This site on a gammaproteobacterial cysteine peptidase family C39 domain-containing protein posed a mixed chemical problem: an exposed strand edge offered backbone hydrogen bonds, while nearby hydrophobic patches lay among charges of both signs.

Target: SALIDIASALKLQSRALSLSIDELKALKMPCILHWDMKHFVVLVSVSRGRAVIHDPAFGRKVLGLHELSRHFTGVALELWPD

Starting antibody Fv: VH: EVQLVESGGGLVQPGGSLRLSCAASGFTFDDYLMHWVRQAPGKGLEWVASIIPSIDLIYYADSVKGRFTISADTSKNTAYLQMNSLRAEDTAVYYCARMPIGKSGRGHFIDYWGQGTLVTVSS VL: DIQMTQSPSSLSASVGDRVTITCRASQSISNRLAWYQQKPGKAPKLLIYSASTLQSGVPSRFSGSRSGTDFTLTISSLQPEDFATYYCQQLRILPSTFGQGTKVEIK

Predicted structure:
């Protein structure tokens, strides 16, 4: 897949995880969130009930976790160096 | 009515190839992660491969990596498993199965299995 | 990979017995565990997801619980149709893994 190919080209390992919102802060960031079924965004940080994401289509956004939950499918990719 | 119908199984010699199909109907194909799971005669269940068709995200079991290729055609609501360099230990019933992908906070689980298609690798 | 150690591998029981089957995950999987029932010659059938949530249409005598990385399937009063093989599956991390199964046989 394109996402795994990009991670490999950047010398990153990846794994897919099934998560709920309250588990996001425990992920190694930056990580990739599956979004609105056909998209993905990069999760940069989670602090004090807010998340910073980078959306390839719209750039940097700060969302409350409630609003994030309306888009996040529960599938995340955690990334780490080779 | 949800249906998953596997086809393409059969008898094949070691080193041969088969292509399995899983035709889906009765649900929105793009809303699901698709799995192939196999069961050797008299043995337990073994996960083989998974795909999220909407973003083409794919993972394989180590036992099949490099020999099997999972794919999906969303226009036909069908998942495929191309099996190359087949070995006797690949003999199994192959099931396709779906897992809903949804709103955060919901569990992920296989909620529907096909009936399976038998692959026999023997001389 | 996450190993799922299921026990016992088999058991014999009578109609009406309380039956308990366990799975232990080799690392945390949160509540991302499902239980399946499989009868000979048939595809597996989902019983419980998210460790403890009963699938629609599954009798209430089935229940699931979690304590850390230990997961339990309980059948409170075994019925004749419950003689089958039961599997757990972790669904936290791909590659997904199954327990080796527990065959429940009539005594």
């Amino acid at each position: 897949s394109a996402l795994i190919d990009i991670a490999s080209a950047l010398k990153l390992q990846s794994r897919a995880l099934s998560l709920s919102i309250d588990e996001l802060k425990a992920l190694k960031m930056p990580c990739i969130l599956h979004w609105d079924m056909k998209h993905f965004v990069v999760l940069v940080s989670v602090s004090r009930g807010r998340a910073v994401i980078h959306d390839p289509a719209f750039g940097r956004k700060v969302l409350g976790l409630h609003e994030l939950s309306r888009h996040f499918t529960g599938v995340a990719l955690e990334l780490w160096p080779d | 009515e949800v249906q998953l119908v596997e086809s393409g199984g059969g008898l094949v010699q070691p080193g041969g190839s088969l292509r399995l199909s899983c035709a889906a109907s009765g649900f929105t194909f793009d809303d699901y992660l698709m799995h192939w799971v196999r069961q050797a005669p008299g043995k337990g269940l073994e996960w083989v491969a998974s795909i999220i068709p909407s973003i083409d995200l794919i993972y394989y079991a180590d036992s099949v990596k490099g020999r099997f290729t999972i794919s999906a055609d969303t226009s036909k609501n069908t998942a495929y498993l191309q099996m190359n360099s087949l070995r006797a230990e690949d003999t199994a019933v192959y099931y396709c199965a779906r897992m809903p992908i949804g709103k955060s906070g919901r569990g992920h689980f296989i909620d529907y299995w096909g009936q399976g298609t038998l692959v026999t690798v023997s001389s | 990979d996450i190993q799922m150690t299921q026990s016992p591998s088999s058991l014999s029981a009578s109609v009406g017995d309380r039956v308990t089957i366990t799975c232990r995950a080799s690392q945390s999987i949160s509540n991302r565990l499902a239980w399946y029932q499989q009868k000979p010659g048939k595809a597996p059938k989902l019983l419980i997801y998210s460790a403890s949530t009963l699938q629609s249409g599954v009798p209430s005598r089935f229940s699931g619980s979690r304590s850390g990385t230990d997961f339990t399937l309980t059948i409170s009063s075994l019925q004749p149709e419950d003689f089958a093989t039961y599997y757990c599956q972790q669904l936290r991390i791909l590659p997904s893994t199954f327990g080796q199964g527990t065959k429940v046989e009539i005594k």

All structures and binding outcomes here were predicted, and none was measured. Numbering runs sequentially along each chain. Each step was compared with the parent, the best design up to that point.

## Step 1: heavy-chain P53V

The binder bearing heavy-chain P53V was predicted to engage the target more tightly than the starting design, and became the parent. Neither side chain made steady target contact from this CDR-H2 position, so the contacts did not explain the gain. Removing proline's backbone constraint may have helped the loop settle.

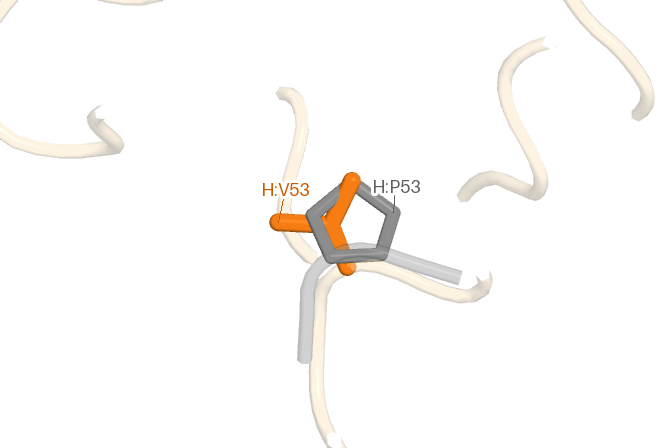
Heavy-chain P53V, with the old side chain gray and the new orange; target residues, blue in close-ups, were too distant to draw. Dashes in these pictures mark polar contacts in a single prediction; a bond that most other predictions lack is treated as absent in the text.

## Step 2: heavy-chain I55V+I101L

Compared with the parent, heavy-chain I55V+I101L showed a gain in predicted affinity, and both mutations were kept. The smaller valine retained target H34 and K38 and added F40. In CDR-H3, leucine held target M37 but lost T73, while heavy-chain S104 reached target I21. Hydrophobic fit may have improved, though neither mutation could be credited alone.

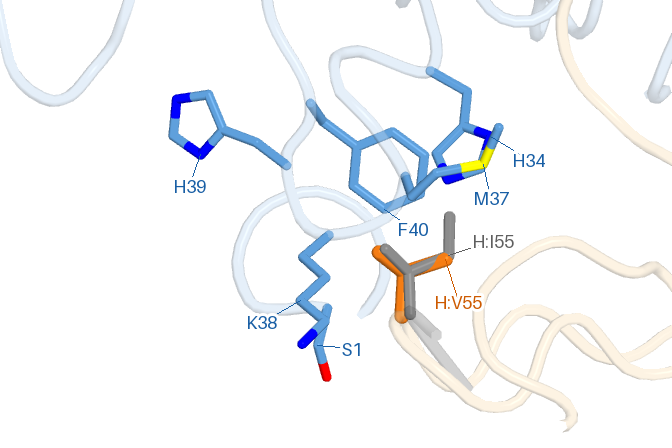
Heavy-chain I55V beside target H34, K38 and F40.

## Step 3: heavy-chain I58P+K103Y

Heavy-chain I58P+K103Y left modelled binding about as tight, and the parent stayed. The proline made no steady contact, and the tyrosine only grazed target F72 and T73. Heavy-chain S104 gained a backbone hydrogen bond to target F72, perhaps offset by heavy-chain I52 leaving target V75.

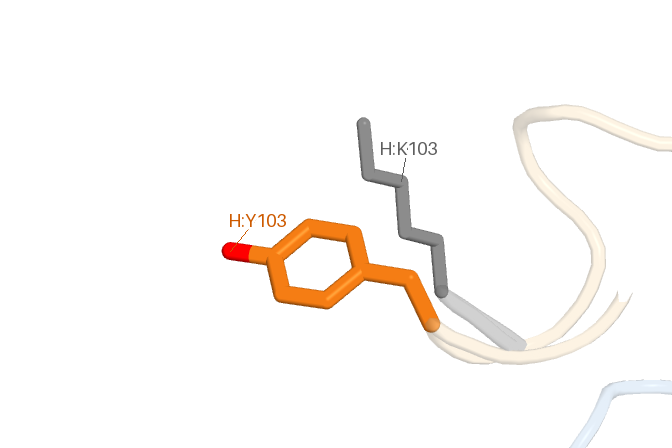
Heavy-chain K103Y, with no target residue near enough to draw.

## Step 4: heavy-chain Y59S+S104K, light-chain S30H

The binder bearing these mutations was predicted to engage far less tightly than the parent. Serine lost the tyrosine's hydrogen bond to target S14 and its packing against R15 and A16. Lysine gave up target I21, and histidine replaced a hydrogen bond to target E23 with packing. Uncovering the strand was a plausible cost, though not isolated.

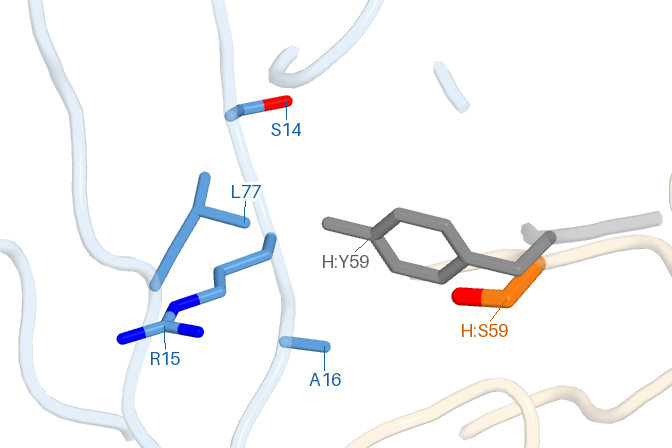
Heavy-chain Y59S beside target S14, R15 and A16.

## Step 5: heavy-chain I52L+S54N+K103Y

Against the parent, heavy-chain I52L+S54N+K103Y showed a loss of computed affinity. Leucine kept target H34 but lost V75, and asparagine lacked serine's hydrogen bond to the target M37 backbone. Tyrosine settled against target D36, R70 and H71, apparently too little compensation for the loosened CDR-H2.

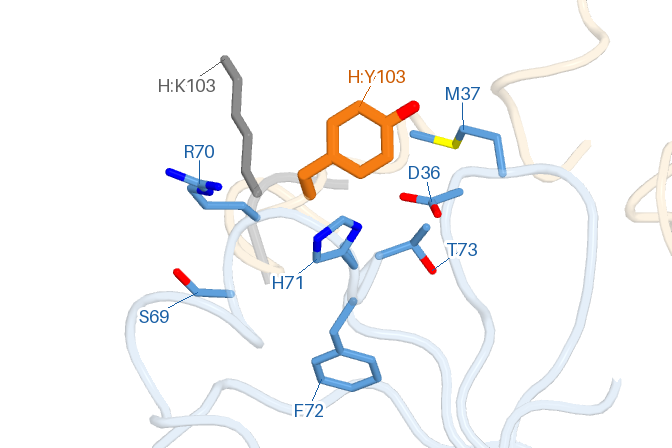
Heavy-chain K103Y near target D36, R70 and H71.

## Step 6: heavy-chain S104G+G105N, light-chain I93Q

These mutations left predicted binding essentially unchanged and were not kept. The new glycine formed a backbone hydrogen bond with target S69 and asparagine met S20, but heavy-chain G102 lost its bond to target T73, suggesting an even trade. In CDR-L3, glutamine covered target R15 and L17 as isoleucine had.

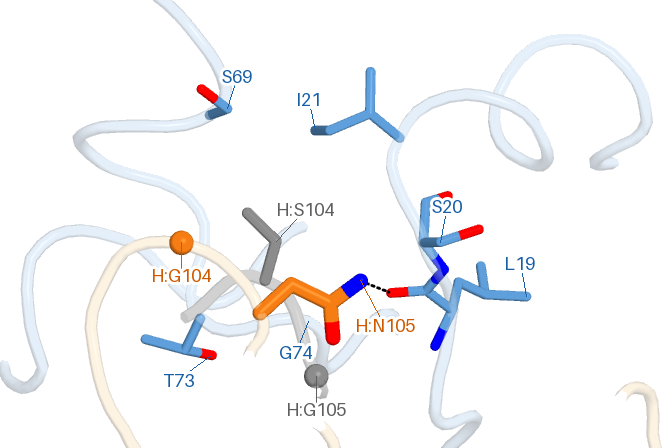
Heavy-chain S104G+G105N near target S20, I21 and S69, with the old binder laid onto the new pose.

## Step 7: heavy-chain S104G, light-chain R32M+R92H

This binder was predicted to engage less tightly than the parent. Both light-chain arginines had formed salt bridges with target E23, and neither replacement did; methionine also lost a hydrogen bond to target S18. Glycine gained a backbone bond to target F72, but the lost charge pairing probably outweighed it.

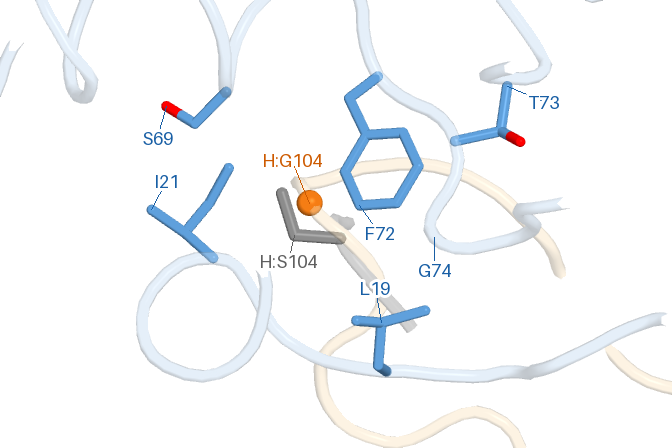
Heavy-chain S104G near target I21 and F72.

## Step 8: heavy-chain K103Y

Heavy-chain K103Y alone showed no appreciable change in predicted affinity, and the parent stayed. Lysine had only brushed target F72, and tyrosine found no steady partner, so little was exchanged at the interface.

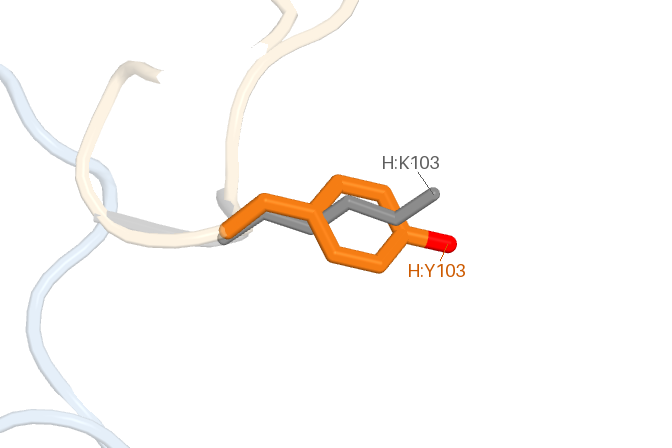
Heavy-chain K103Y, with no target residue within drawing range.

## Step 9: heavy-chain Y59Q, light-chain R32H

This pair left the binder with far weaker modelled binding. Glutamine reached target A16 but not S14 or R15. In CDR-L1, histidine reduced the salt bridge with target E23 to a hydrogen bond and packing, and lost S18. As in step 4, the loss accompanied removal of the tyrosine ring, though either mutation could have contributed.

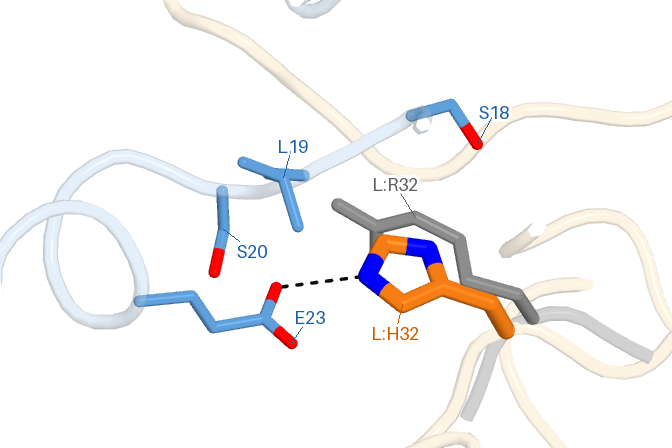
Light-chain R32H beside target S18, L19 and E23.

## Step 10: heavy-chain D30K+L101P+G105Y

The binder bearing heavy-chain D30K+L101P+G105Y was predicted to engage far less tightly. The charge reversal in CDR-H1 removed a salt bridge to target K38, which also lost its packing with heavy-chain S54 and V55. Proline still touched target M37, and tyrosine made no steady contact. Disruption around target K38 or a strained CDR-H3 could have been responsible.

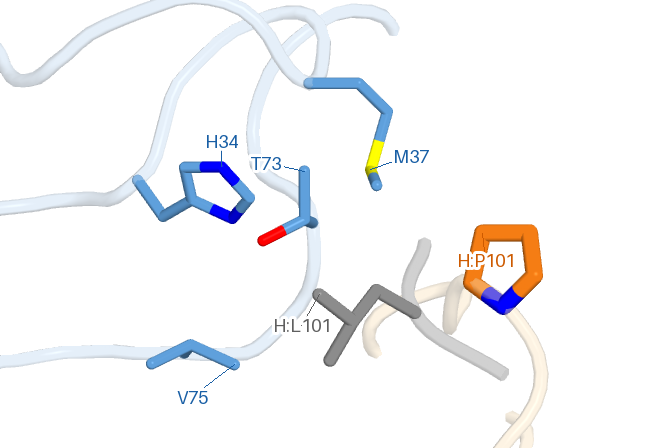
Heavy-chain L101P near target H34, M37 and T73.

## Step 11: heavy-chain D31E+V55I+G105H

Relative to the parent, heavy-chain D31E+V55I+G105H showed a large loss of predicted affinity. Isoleucine kept valine's partners, while glutamate and histidine only skimmed the target. Heavy-chain Y59 lost target R15, but the contacts hardly explained so large a drop.

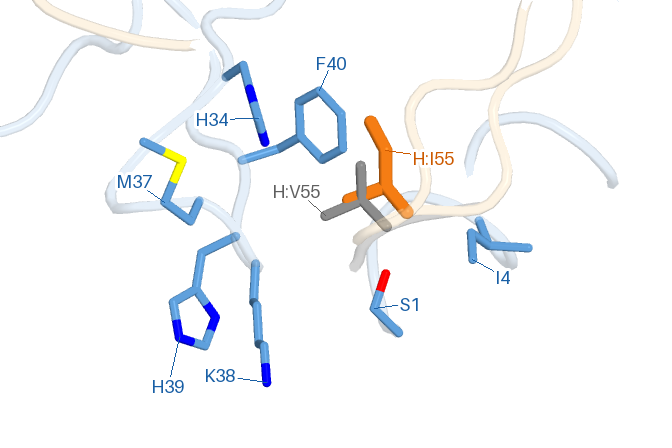
Heavy-chain V55I beside target H34, K38 and F40.

## Step 12: heavy-chain D30N+V55N+H108L

Heavy-chain D30N+V55N+H108L left computed binding far weaker. Neutralizing the aspartate removed the salt bridge to target K38, and leucine lost histidine's packing against target G74 and hydrogen bond to the T73 backbone. Heavy-chain N55 hydrogen-bonded to target H34 and K38, perhaps without repaying the cost of desolvating an amide.

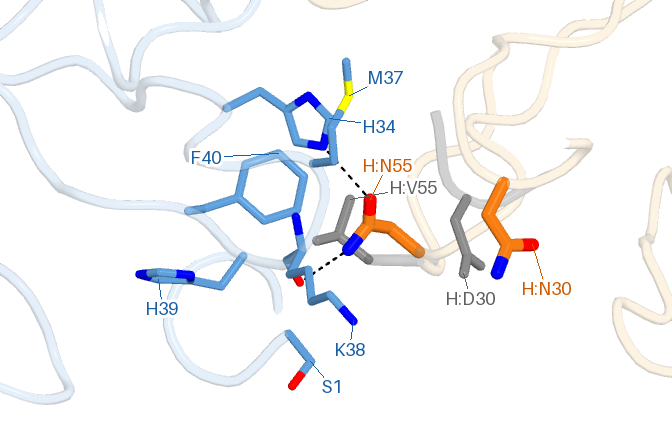
Heavy-chain D30N+V55N near target H34, K38 and F40.

## Step 13: heavy-chain D31E+L57F+L101M

With heavy-chain D31E+L57F+L101M, the binder was predicted to engage far less tightly. Phenylalanine left target I4 and L77 for A16, and heavy-chain Y59 lost target S14 and R15, suggesting that the new ring crowded its neighbor. Methionine added target H34, T73 and V75 without rescuing the design, and glutamate remained peripheral.

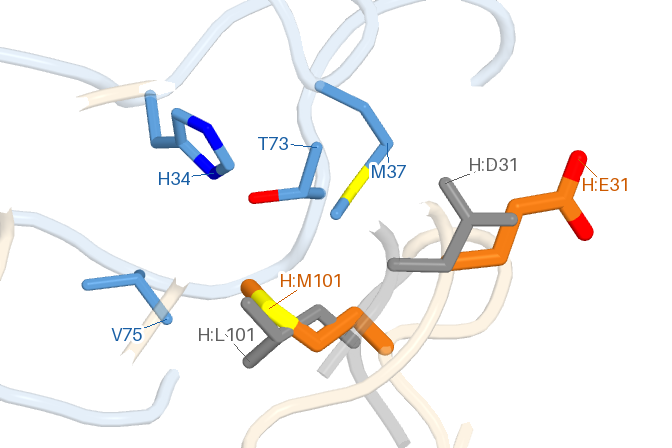
Heavy-chain D31E+L101M near target H34, M37, T73 and V75.

## Step 14: heavy-chain L101F, light-chain R92K+I93M

Compared with the parent, this binder showed a loss of modelled affinity. Lysine kept the salt bridge to target E23 but dropped a hydrogen bond to the S18 backbone, while methionine preserved the existing packing. Phenylalanine added target H34 and T73, yet heavy-chain H108 lost target T73 and G74, possibly displaced by the ring.

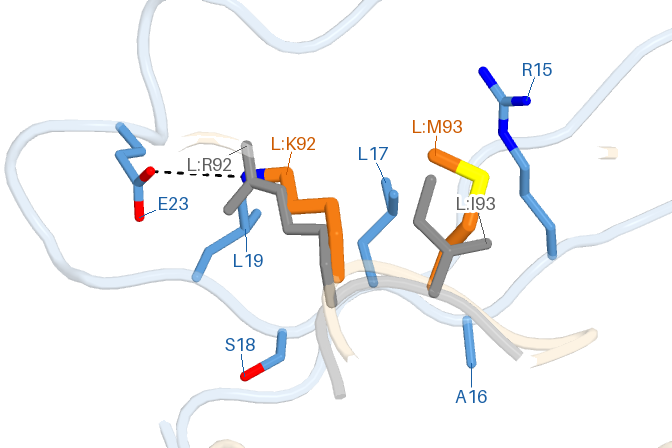
Light-chain R92K+I93M beside target R15, L17, S18 and E23.

## Step 15: heavy-chain I52F+V55Q+H108G

Heavy-chain I52F+V55Q+H108G left predicted binding far weaker. The complex could not be modelled reliably, so its contacts were unknown. The replaced residues had touched target H34, F40, V75 and S18, among others, and altering them together may have unseated both CDR-H2 and CDR-H3.

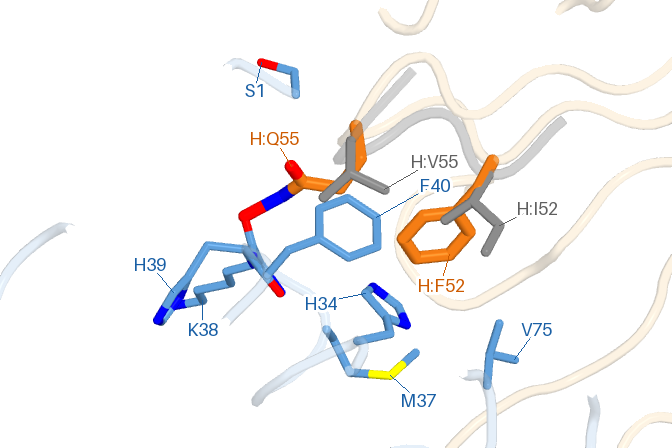
Heavy-chain I52F+V55Q, drawn with target H34, F40 and V75.

## Step 16: heavy-chain G102H+K103Y, light-chain I93Q

The binder bearing these mutations was predicted to engage more tightly and became the parent. Histidine gave up glycine's backbone bond with target T73, against which tyrosine now packed. Glutamine kept target R15 and L17, and heavy-chain Y59 added packing with target S14. The tyrosine had been neutral alone and the glutamine part of a neutral set, so the histidine or the combination may have mattered.

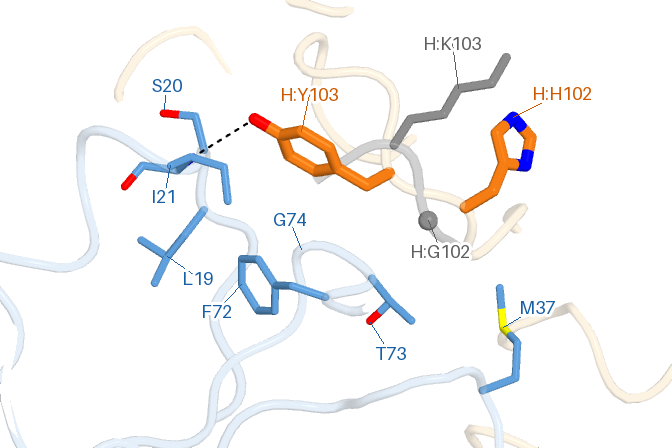
Heavy-chain G102H+K103Y near target M37, F72 and T73.

## Step 17: heavy-chain V55L, light-chain S30K+Q93R

Against the new parent, these mutations showed a large loss of predicted affinity. Leucine gained target L3 but lost K38, H39 and a backbone bond with S1. Lysine packed against target E23 without a salt bridge, and arginine placed a positive charge beside target R15. Repulsion and poorer CDR-H2 fit probably outweighed gains elsewhere, including a restored salt bridge between heavy-chain D30 and target K38.

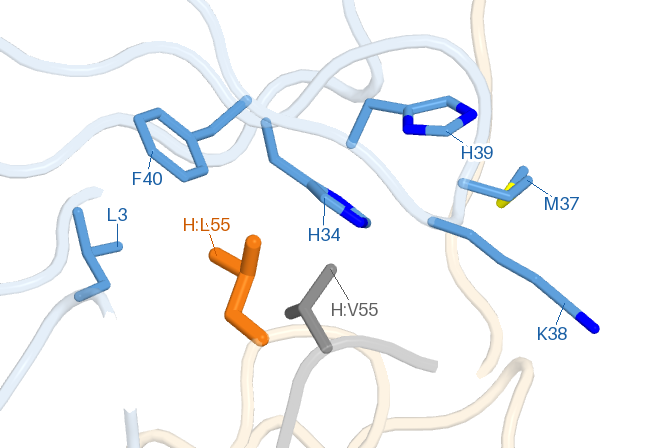
Heavy-chain V55L near target L3, H34 and F40.

## The resulting design

The step 16 design was best overall, with predicted binding far better than at the start and a moderately confident interface. It carried heavy-chain P53V+I55V+I101L+G102H+K103Y and light-chain I93Q.

Final Fv: VH: EVQLVESGGGLVQPGGSLRLSCAASGFTFDDYLMHWVRQAPGKGLEWVASIIVSVDLIYYADSVKGRFTISADTSKNTAYLQMNSLRAEDTAVYYCARMPLHYSGRGHFIDYWGQGTLVTVSS VL: DIQMTQSPSSLSASVGDRVTITCRASQSISNRLAWYQQKPGKAPKLLIYSASTLQSGVPSRFSGSRSGTDFTLTISSLQPEDFATYYCQQLRQLPSTFGQGTKVEIK

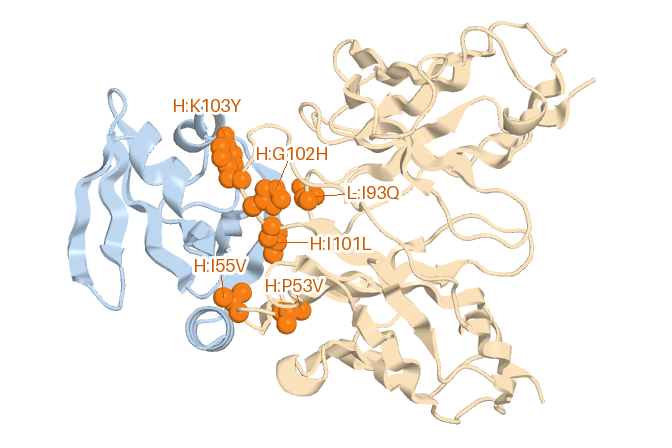
The final complex, with the target pale blue, the binder pale orange and the changed side chains as orange spheres.

## What the predictions favored

Most mutations came in groups, so these preferences are inferences. Along the target strand from S14 to S18, the predictions favored the aromatic, hydrogen-bonding side chains of heavy-chain Y59 and H108, with backbone pairing from light-chain R92 and L94. Target E23 was best served by arginines at light-chain 32 and 92.

Around target H34, M37, F40, V75 and L77, the predictions favored modest aliphatic side chains: heavy-chain I52, V55, L57 and L101, supported by a hydrogen-bonding serine at 54 and valine in place of proline at 53. Heavy-chain 102 to 104 allowed more variation.

Designs fared worse in the predictions when they put phenylalanine or polar amides at those aliphatic positions, large rings at heavy-chain 105, or a positive charge at light-chain 93 near target R15. The same held for replacing either aspartate at heavy-chain 30 and 31, although neither made steady contact in the final model.